This walk-through follows a small designed protein, a 70-residue minibinder, as it is altered against a tetratricopeptide repeat-containing protein from Syntrophobacteraceae. Repeats of this family are built from paired helices and often serve as docking surfaces for other proteins.

Target sequence: MAGKGLLSCLQKRDLLNRSAVSVDELLDWGRRYEQEGRIHDAVDFYEKAQAREEMERLMDVAVQEGDSFLLRRLSHILGIDPEPQIWRSLADRAHELGKELFCEQALKQVEPQEPSPDPA

Starting binder sequence: SEYLNKEEAKSILTSVANKVDFFRSKEFREYAEDILEFLEKNGRISKEVFIEVFRHLGEDFEEYAKKYLQ

A model of the two together, with the target as the first chain:
């Protein structure tokens, strides 16, 4: 079976829309998707399961992978505002990987709204 | 590596917008704005990074965007 037992896009949507799916089943699917490198799909299951511990761990993964979109998504779900140094660490990693869009998005989180240059 | 300019990226984003369902439309708009802001400043975006953003919307959008990069 292609995808090693993962759901089709339609099957995933239908499962996530059911009111009678257990937290354990959602966690099991989230872990399967994560195992296959499908982190962003895994978050869909963890969010519905309200799996805060799993999503907090994935915030660390987002920093390690330079994935500013993932960190932003997880921070919104969890209601956590990462410290500016976390965003800068992510930006440094994204720059190392040549992902300048992700780097710039992360740096927006630490840049002042109105710059006030110091007199030299 | 290969790059997209603003007009090329905008064309692909417009085409993908016609396929986004309501569930993901907010995320798509935010990501599209981020890409267009980046292009306004930098003039180009690598195709690899452009596709990576669509991965966040799901496999269907990543595959759909790849068709336009051939």
């Amino acid at each position: 079976m292609a995808g090693k037992g993962l759901l089709s896009c339609l099957q995933k949507r239908d499962l996530l829309n059911r009111s009678a799916v257990s937290v354990d089943e959602l966690l099991d699917w989230g872990r399967r998707y994560e195992q296959e490198g499908r982190i962003h799909d895994a978050v869909d299951f963890y969010e519905k399961a309200q799996a805060r511990e799993e999503m907090e761990r994935l915030m660390d993964v987002a920093v390690q992978e330079g994935d500013s979109f993932l960190l932003r998504r997880l921070s919104h779900i969890l209601g956590i505002d990462p410290e500016p140094q976390i965003w800068r660490s992510l930006a440094d990693r994204a720059h190392e990987l040549g992902k300048e869009l992700f780097c710039e998005q992360a740096l927006k989180q630490v840049e002042p709204q109105e710059p006030s240059p110091d007199p030299a | 590596s290969e790059y997209l300019n603003k007009e090329e990226a905008k064309s692909i984003l417009t085409s993908v917008a016609n396929k986004v369902d309501f569930f993901r439309s907010k995320e798509f708009r935010e990501y599209a704005e981020d890409i267009l802001e980046f292009l306004e400043k930098n003039g180009r975006i690598s195709k690899e990074v452009f596709i990576e953003v669509f991965r966040h919307l799901g496999e269907d959008f990543e595959e759909y965007a790849k068709k336009y990069l051939q």

Nobody has made or tested any binder described here; the structures are computed, and every effect on binding is a prediction.

The starting design lays its second and third helices across the target, with a loop before them and the fourth helix at the edge. At the center, the binder's Tyr31 and Val53 rest against the target's Phe69, while Phe38 sits on Glu100, Leu101 and Glu104. Val49 covers Lys99, Leu101 and Phe102. Charge pairs surround this greasy middle: binder Arg24 with target Asp44, Asp34 with Arg72, Glu37 with Lys108, Glu52 with Lys99, and Glu59 with Arg38. Binder Asn42 hydrogen-bonds to Glu104, His56 hydrogen-bonds to His40 and Asp67, and Asp60 lies against Cys9. This design is the first template, the version each new mutant is compared with until a better one replaces it.

The first mutant has two swaps: valine in place of Glu30, on the second helix, and serine in place of Asp60, on the fourth. The way I see it, the pair is a predicted loss for binding, so the template stays. Glu30 has no steady partner on the target beforehand, and Val30 only grazes Arg72. Ser60 keeps just a light touch on Cys9, where Asp60 sits firmly. The smaller serine may cost some contact, but the two swaps can't be separated.

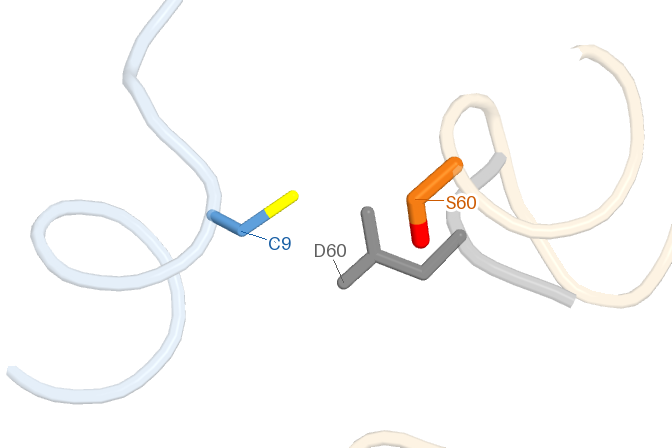
Serine in place of the binder's Asp60, near target Cys9; the old side chain is gray, the new one orange and the target blue. Throughout, dashed lines are the polar contacts of just the one model drawn; the description keeps to bonds found in a majority of the models.

The next mutant puts glutamine in place of Glu37 and proline in place of Lys41, both on the second helix. Annotation for the pair: strongly affinity-reducing, as predicted. The template is kept. Glu37 pairs with the target's Lys108, and Lys41 lightly meets Glu104. The model finds no reliable placement for the mutant, so its new contacts can't be read. Glutamine lacks the charge that Lys108 attracts, and proline tends to disrupt helices; either could contribute.

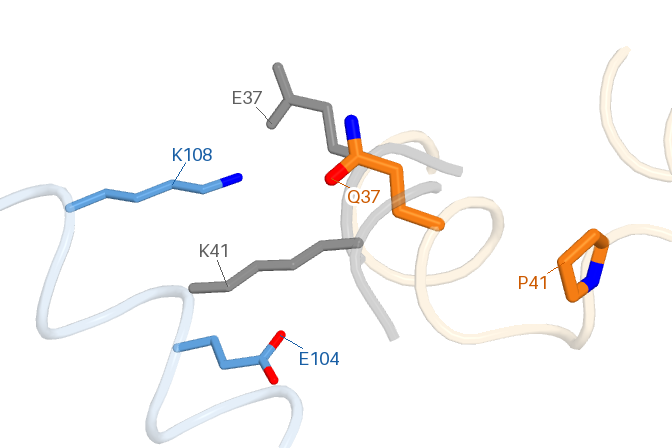
Glutamine in place of Glu37 and proline in place of Lys41, with target Glu104 and Lys108.

Now glutamine goes in place of Arg24, in the loop, and methionine in place of Phe38, on the second helix. With both installed, the binder is predicted to prove a far inferior one, and the template carries on unchanged. Arg24 pairs with the target's Asp44, though it also sits near the like-charged Lys12 and Arg73. Phe38 covers Glu100, Leu101 and Glu104. Again the modelled placement is too uncertain to show what replaces these contacts. The mutant gives up a charge and an aromatic ring together, and the blame can't be divided.

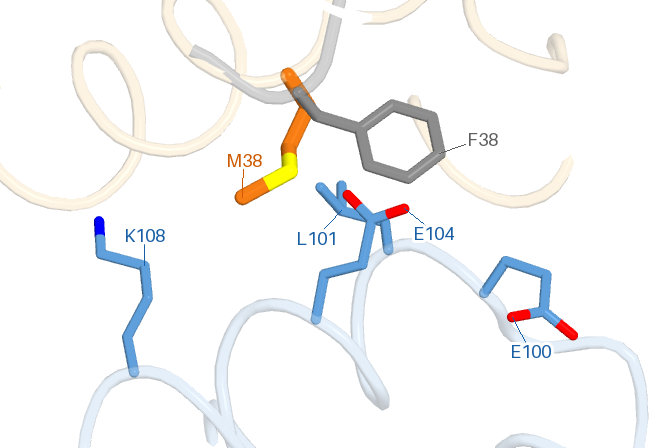
Methionine in place of Phe38, with target Glu100, Leu101, Glu104 and Lys108.

Here alanine stands in place of Val53, on the third helix, and aspartate in place of Glu59, on the fourth. The predicted outcome is a large loss of binding to the target; neither swap is kept. Val53 touches both Phe69 and Phe102, whereas Ala53 reaches only Phe69. Asp59 still pairs with Arg38 and now meets Cys9, but it also comes close to the target's Asp41, a like charge. Lost nonpolar surface and that repulsion are both plausible causes.

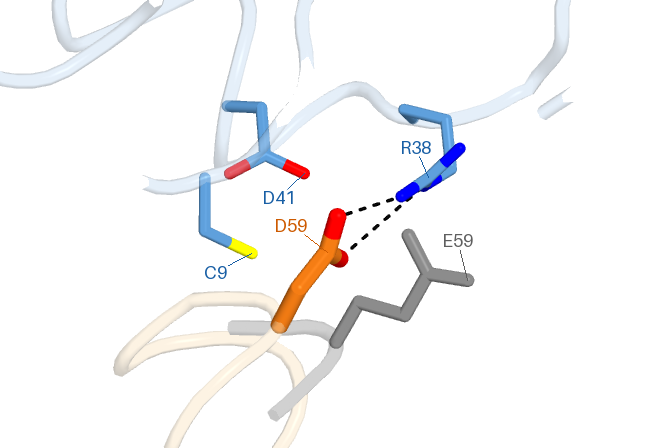
Aspartate in place of Glu59, with target Cys9, Arg38 and Asp41.

This mutant has a single swap, tyrosine in place of Ile45, in the loop between the second and third helices. The way I see it, it is a heavy predicted loss for binding, and the template holds. Ile45 makes only slight contact with the target's Leu101. No dependable arrangement emerges for Tyr45, so its contacts are unknown. A larger, more polar side chain may simply not suit this spot.

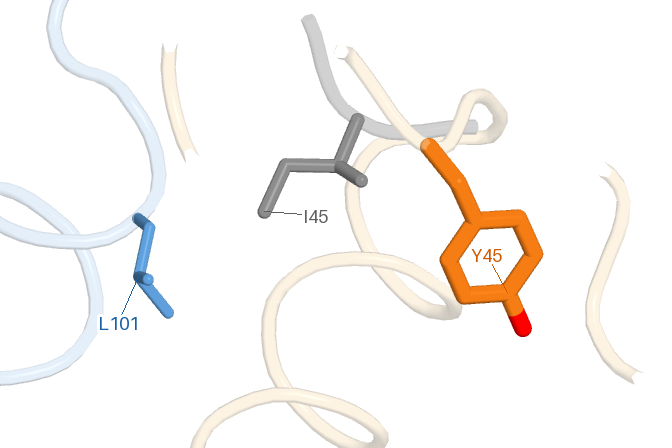
Tyrosine in place of Ile45, the mutant laid onto the earlier design's pose, with target Leu101.

Next comes tryptophan in place of Phe38, alone this time. Annotation for the swap: affinity-reducing, by prediction, so Phe38 remains. Trp38 meets the same three target residues as before: Glu100, Leu101 and Glu104. Elsewhere, binder Phe23 gains contact with Arg13, but Asn42 loses its hydrogen bond to Glu104. The bulkier ring system may disturb its neighbor Asn42, though the contacts at position 38 itself don't explain the drop.

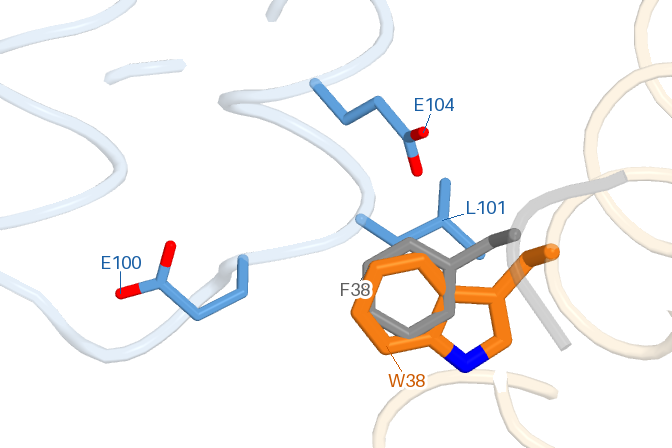
Tryptophan in place of Phe38, with target Glu100, Leu101 and Glu104.

The following mutant places phenylalanine in place of Asp34, on the second helix. With it installed, the binder is predicted to prove an inferior one, and the template is unchanged. Asp34 touches Phe69 and Gln105 and pairs with Arg72. Phe34 keeps the first two contacts and adds Leu101 and Lys108, yet the charge pair is gone. The likely lesson is that extra surface doesn't repay a missing negative charge beside Arg72.

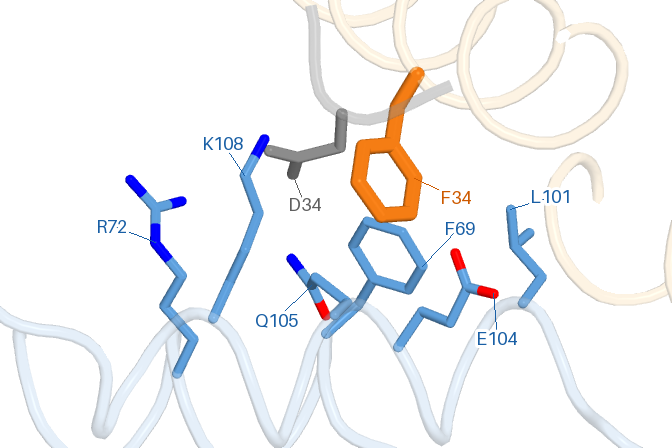
Phenylalanine in place of Asp34, with target Phe69, Arg72, Leu101, Glu104, Gln105 and Lys108.

The same position now receives tyrosine in place of Asp34. The predicted outcome is a loss of binding to the target, and aspartate stays. Tyr34 still rests on Phe69 and Gln105, but it has no charge to offer Arg72. Nearby, Val49 lets go of Leu101 and Val53 of Phe69. The missing charge again fits the result, with the weakened neighbors perhaps adding to it.

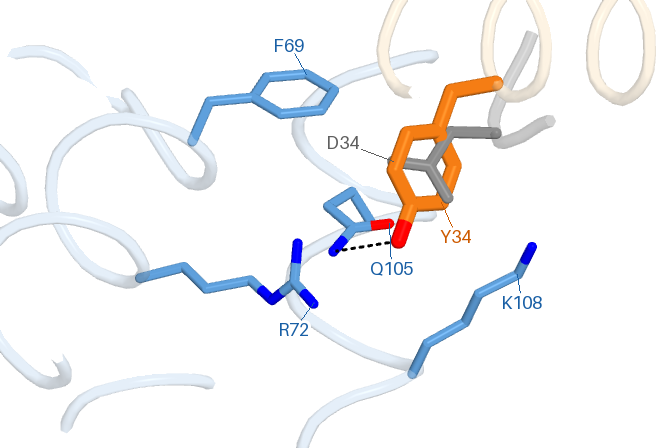
Tyrosine in place of Asp34, with target Phe69, Arg72, Gln105 and Lys108.

Two swaps on the third helix follow: threonine in place of Val53 and tyrosine in place of Arg55. The way I see it, the pair is a large predicted loss for binding, and neither is carried forward. Thr53 keeps Phe69 and trades Phe102 for Leu101. Tyr55 settles on Arg38, where Arg55 had only skimmed His40. Meanwhile Val49 loses Phe102, and His56 loses Leu70. Threonine is more polar than valine, which may suit this greasy patch less well, but Tyr55 could be responsible too.

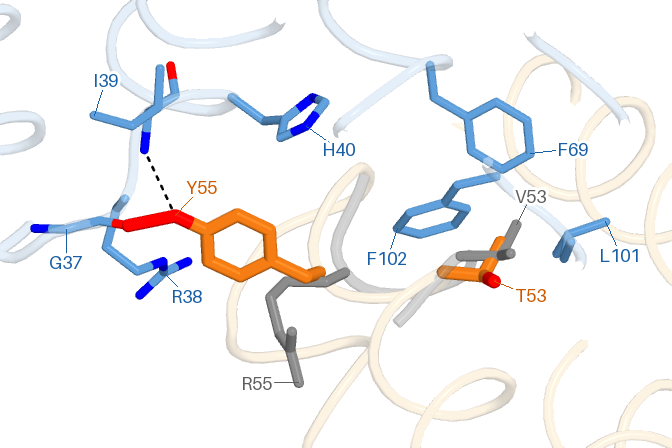
Threonine in place of Val53 and tyrosine in place of Arg55, with target Gly37, Arg38, Ile39, His40, Phe69, Leu101 and Phe102.

The next mutant combines histidine in place of Phe38 with aspartate in place of Glu59. Annotation for the pair: affinity-reducing, as modelled, so the template stands. His38 keeps all three of Phe38's contacts and adds a hydrogen bond to Glu104, while His56 gains Asp67 and Phe102. Asp59, however, only brushes Arg38 and no longer pairs with it. Its shorter side chain may be part of the cause, though His38 can't be cleared.

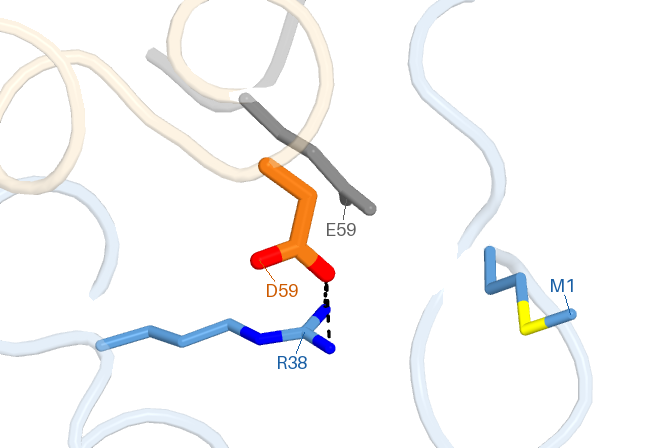
Aspartate in place of Glu59, with target Met1 and Arg38.

Now aspartate goes in place of Val49, on the third helix, and glutamate in place of Asp60, on the fourth. With both installed, the binder is predicted to prove a superior one, and this mutant becomes the template. Asp49 keeps Val49's contacts with Lys99, Leu101 and Phe102, and its side chain adds hydrogen bonds to the backbone of Glu100 and Leu101. Glu60 stays against Cys9. Asp34 loses Gln105 and Glu52 loses its packing on Lys99. The new hydrogen bonds are a reasonable explanation, but the pair shares the credit.

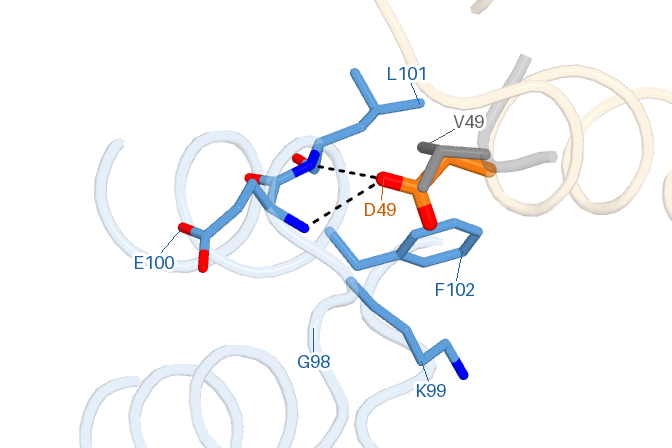
Aspartate in place of Val49, with target Gly98, Lys99, Glu100, Leu101 and Phe102.

On this new template, tyrosine goes in place of Asp34 and another tyrosine in place of Asn42, both on the second helix. The predicted outcome is a large loss of binding to the target, and both residues revert. In the template, Asp34 pairs with both Arg72 and Lys108; Tyr34 pairs with neither, though it touches Phe69 and Gln105. Tyr42 keeps the hydrogen bond to Glu104 and adds contact there. The lost charge probably matters, but Tyr42 is not excluded.

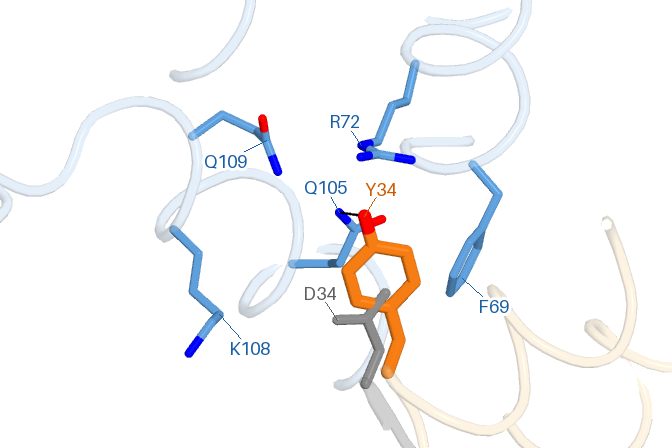
Tyrosine in place of Asp34, with target Phe69, Arg72, Gln105, Lys108 and Gln109.

The next swap is methionine in place of Phe54, on the third helix. The way I see it, it is a predicted gain for binding, and Met54 joins the template. Neither side chain has steady contact with the target. What changes is elsewhere: the binder's Glu30 now lies against Arg72 and forms a charge pair with it. That may help, but the contacts don't show how position 54 brings it about.

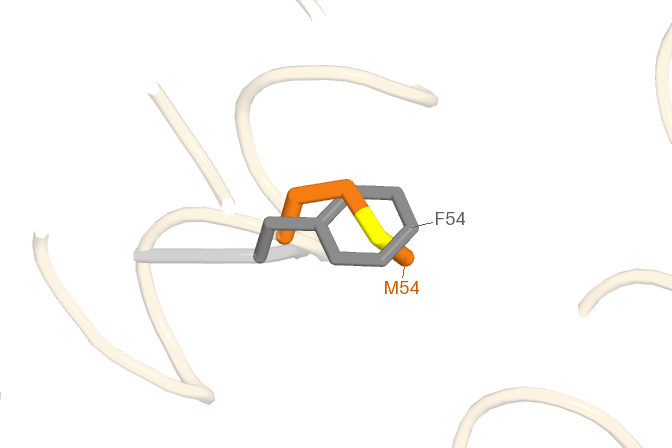
Methionine in place of Phe54, with no target residue close enough to be drawn.

Attention returns to the second helix, with phenylalanine in place of Glu30. Annotation for the swap: strongly affinity-reducing, by prediction, so Glu30 stays. Glu30 pairs with the target's Arg72 in the template; Phe30 has no steady partner, and the whole binder sits differently. An uncharged ring can't replace the attraction to Arg72, which may be why the arrangement shifts.

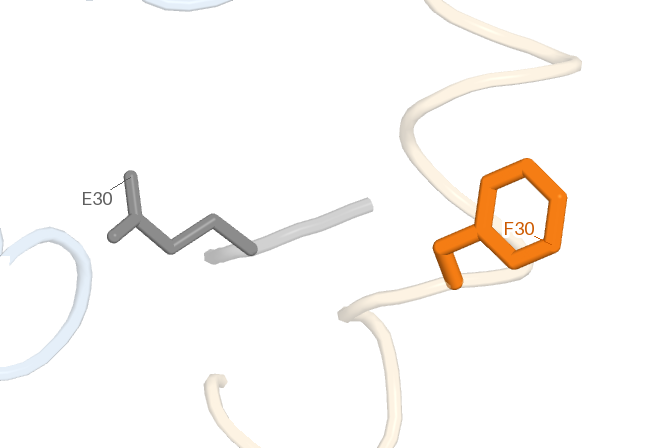
Phenylalanine in place of Glu30, the old binder laid onto the new pose, with no target residue close enough to be drawn.

Glycine now goes in place of His56, on the third helix. With it installed, the binder is predicted to prove a superior one, and Gly56 enters the template. His56 hydrogen-bonds to His40 and Asp67 and touches His40 and Phe69. Gly56 keeps only a hydrogen bond from its own backbone to His40. Nearby, Glu62 takes over the charge pair with Arg38 from Glu59. Removing a bulky ring may ease a crowded spot, though the contact list alone looks poorer.

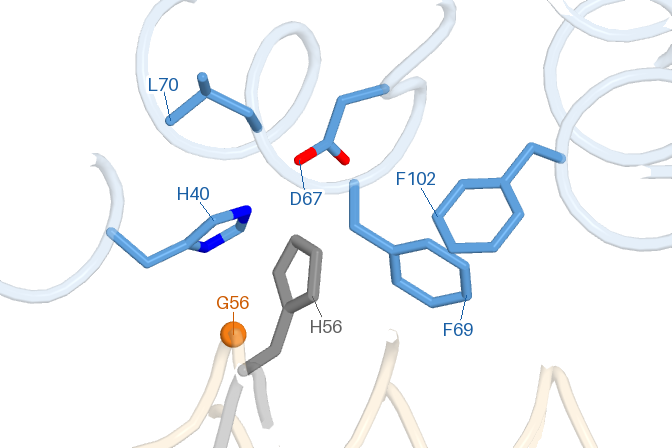
Glycine in place of His56, with target His40, Asp67, Phe69, Leu70 and Phe102.

In the loop, lysine goes in place of Arg24. The predicted outcome is a large loss of binding to the target, and the arginine is retained. Lys24 still pairs with Asp44 and remains near the like-charged Arg73. Glu59 regains Arg38, but Phe23 loses Arg13, and Lys41 loses Glu104. Positive charge alone evidently isn't enough in the model, and the contacts at position 24 don't say why.

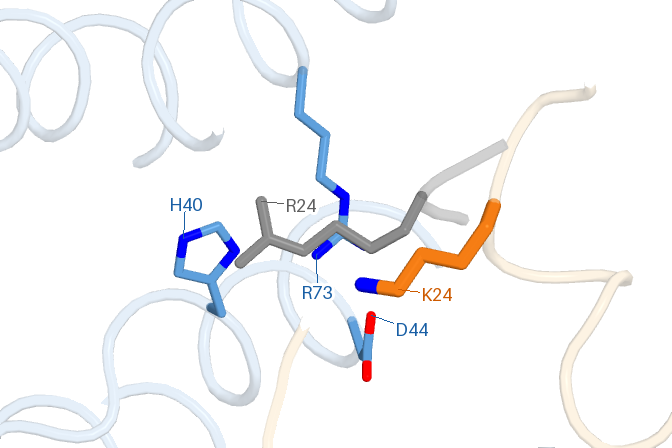
Lysine in place of Arg24, the old binder laid onto the new pose, with target His40, Asp44 and Arg73.

Another mutant pairs phenylalanine in place of Glu30 with alanine in place of Val53. The way I see it, the pair is a heavy predicted loss for binding, and the template is untouched. Glu30 pairs with Arg72, and Val53 covers Phe69 and Phe102. The model can't place this mutant dependably, so no new contacts can be trusted. Losing a charge and nonpolar surface together is a plausible cause.

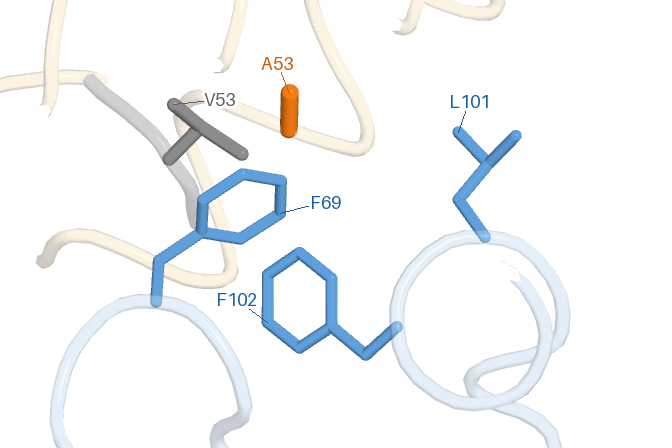
Alanine in place of Val53, with target Phe69, Leu101 and Phe102.

The template left standing is the best design overall, with Asp49, Met54, Gly56 and Glu60, and it is predicted to bind far better than the starting one.

Best binder sequence: SEYLNKEEAKSILTSVANKVDFFRSKEFREYAEDILEFLEKNGRISKEDFIEVMRGLGEEFEEYAKKYLQ

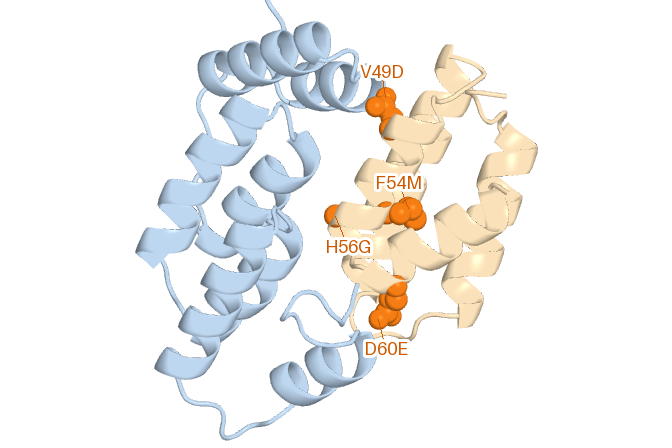
The whole complex, target pale blue and binder pale orange, with the side chains that differ from the start as orange spheres.

What does this target want from a binder? Around Arg72 and Lys108, the predictions favor negative charge. Asp34 is the clearest case: both aromatic replacements lose when tried alone. Glu30 earns its place once it reaches Arg72, and phenylalanine there fares badly. Glu37 faces Lys108 and probably should stay acidic, though it was only changed together with Lys41.

Against Leu101 and its neighbors, the predictions favor phenylalanine at position 38. Tryptophan alone is worse, and methionine and histidine also lose, each in company with another swap. Val53, between Phe69 and Phe102, seems best left nonpolar and no smaller, but alanine and threonine were never tested there alone. At position 49, an aspartate that can hydrogen-bond to the target's backbone looks favorable, with the credit shared with Glu60 beside Cys9.

Arg24 should remain arginine opposite Asp44, since even lysine is predicted to cost a great deal. Near His40, glycine at position 56 is favored over histidine, so more side-chain contact isn't always better. Met54 helps without touching the target. As for what to avoid, the predictions speak against tyrosine at position 45 and, more tentatively, against shortening Glu59 to aspartate, which appears only in losing pairs.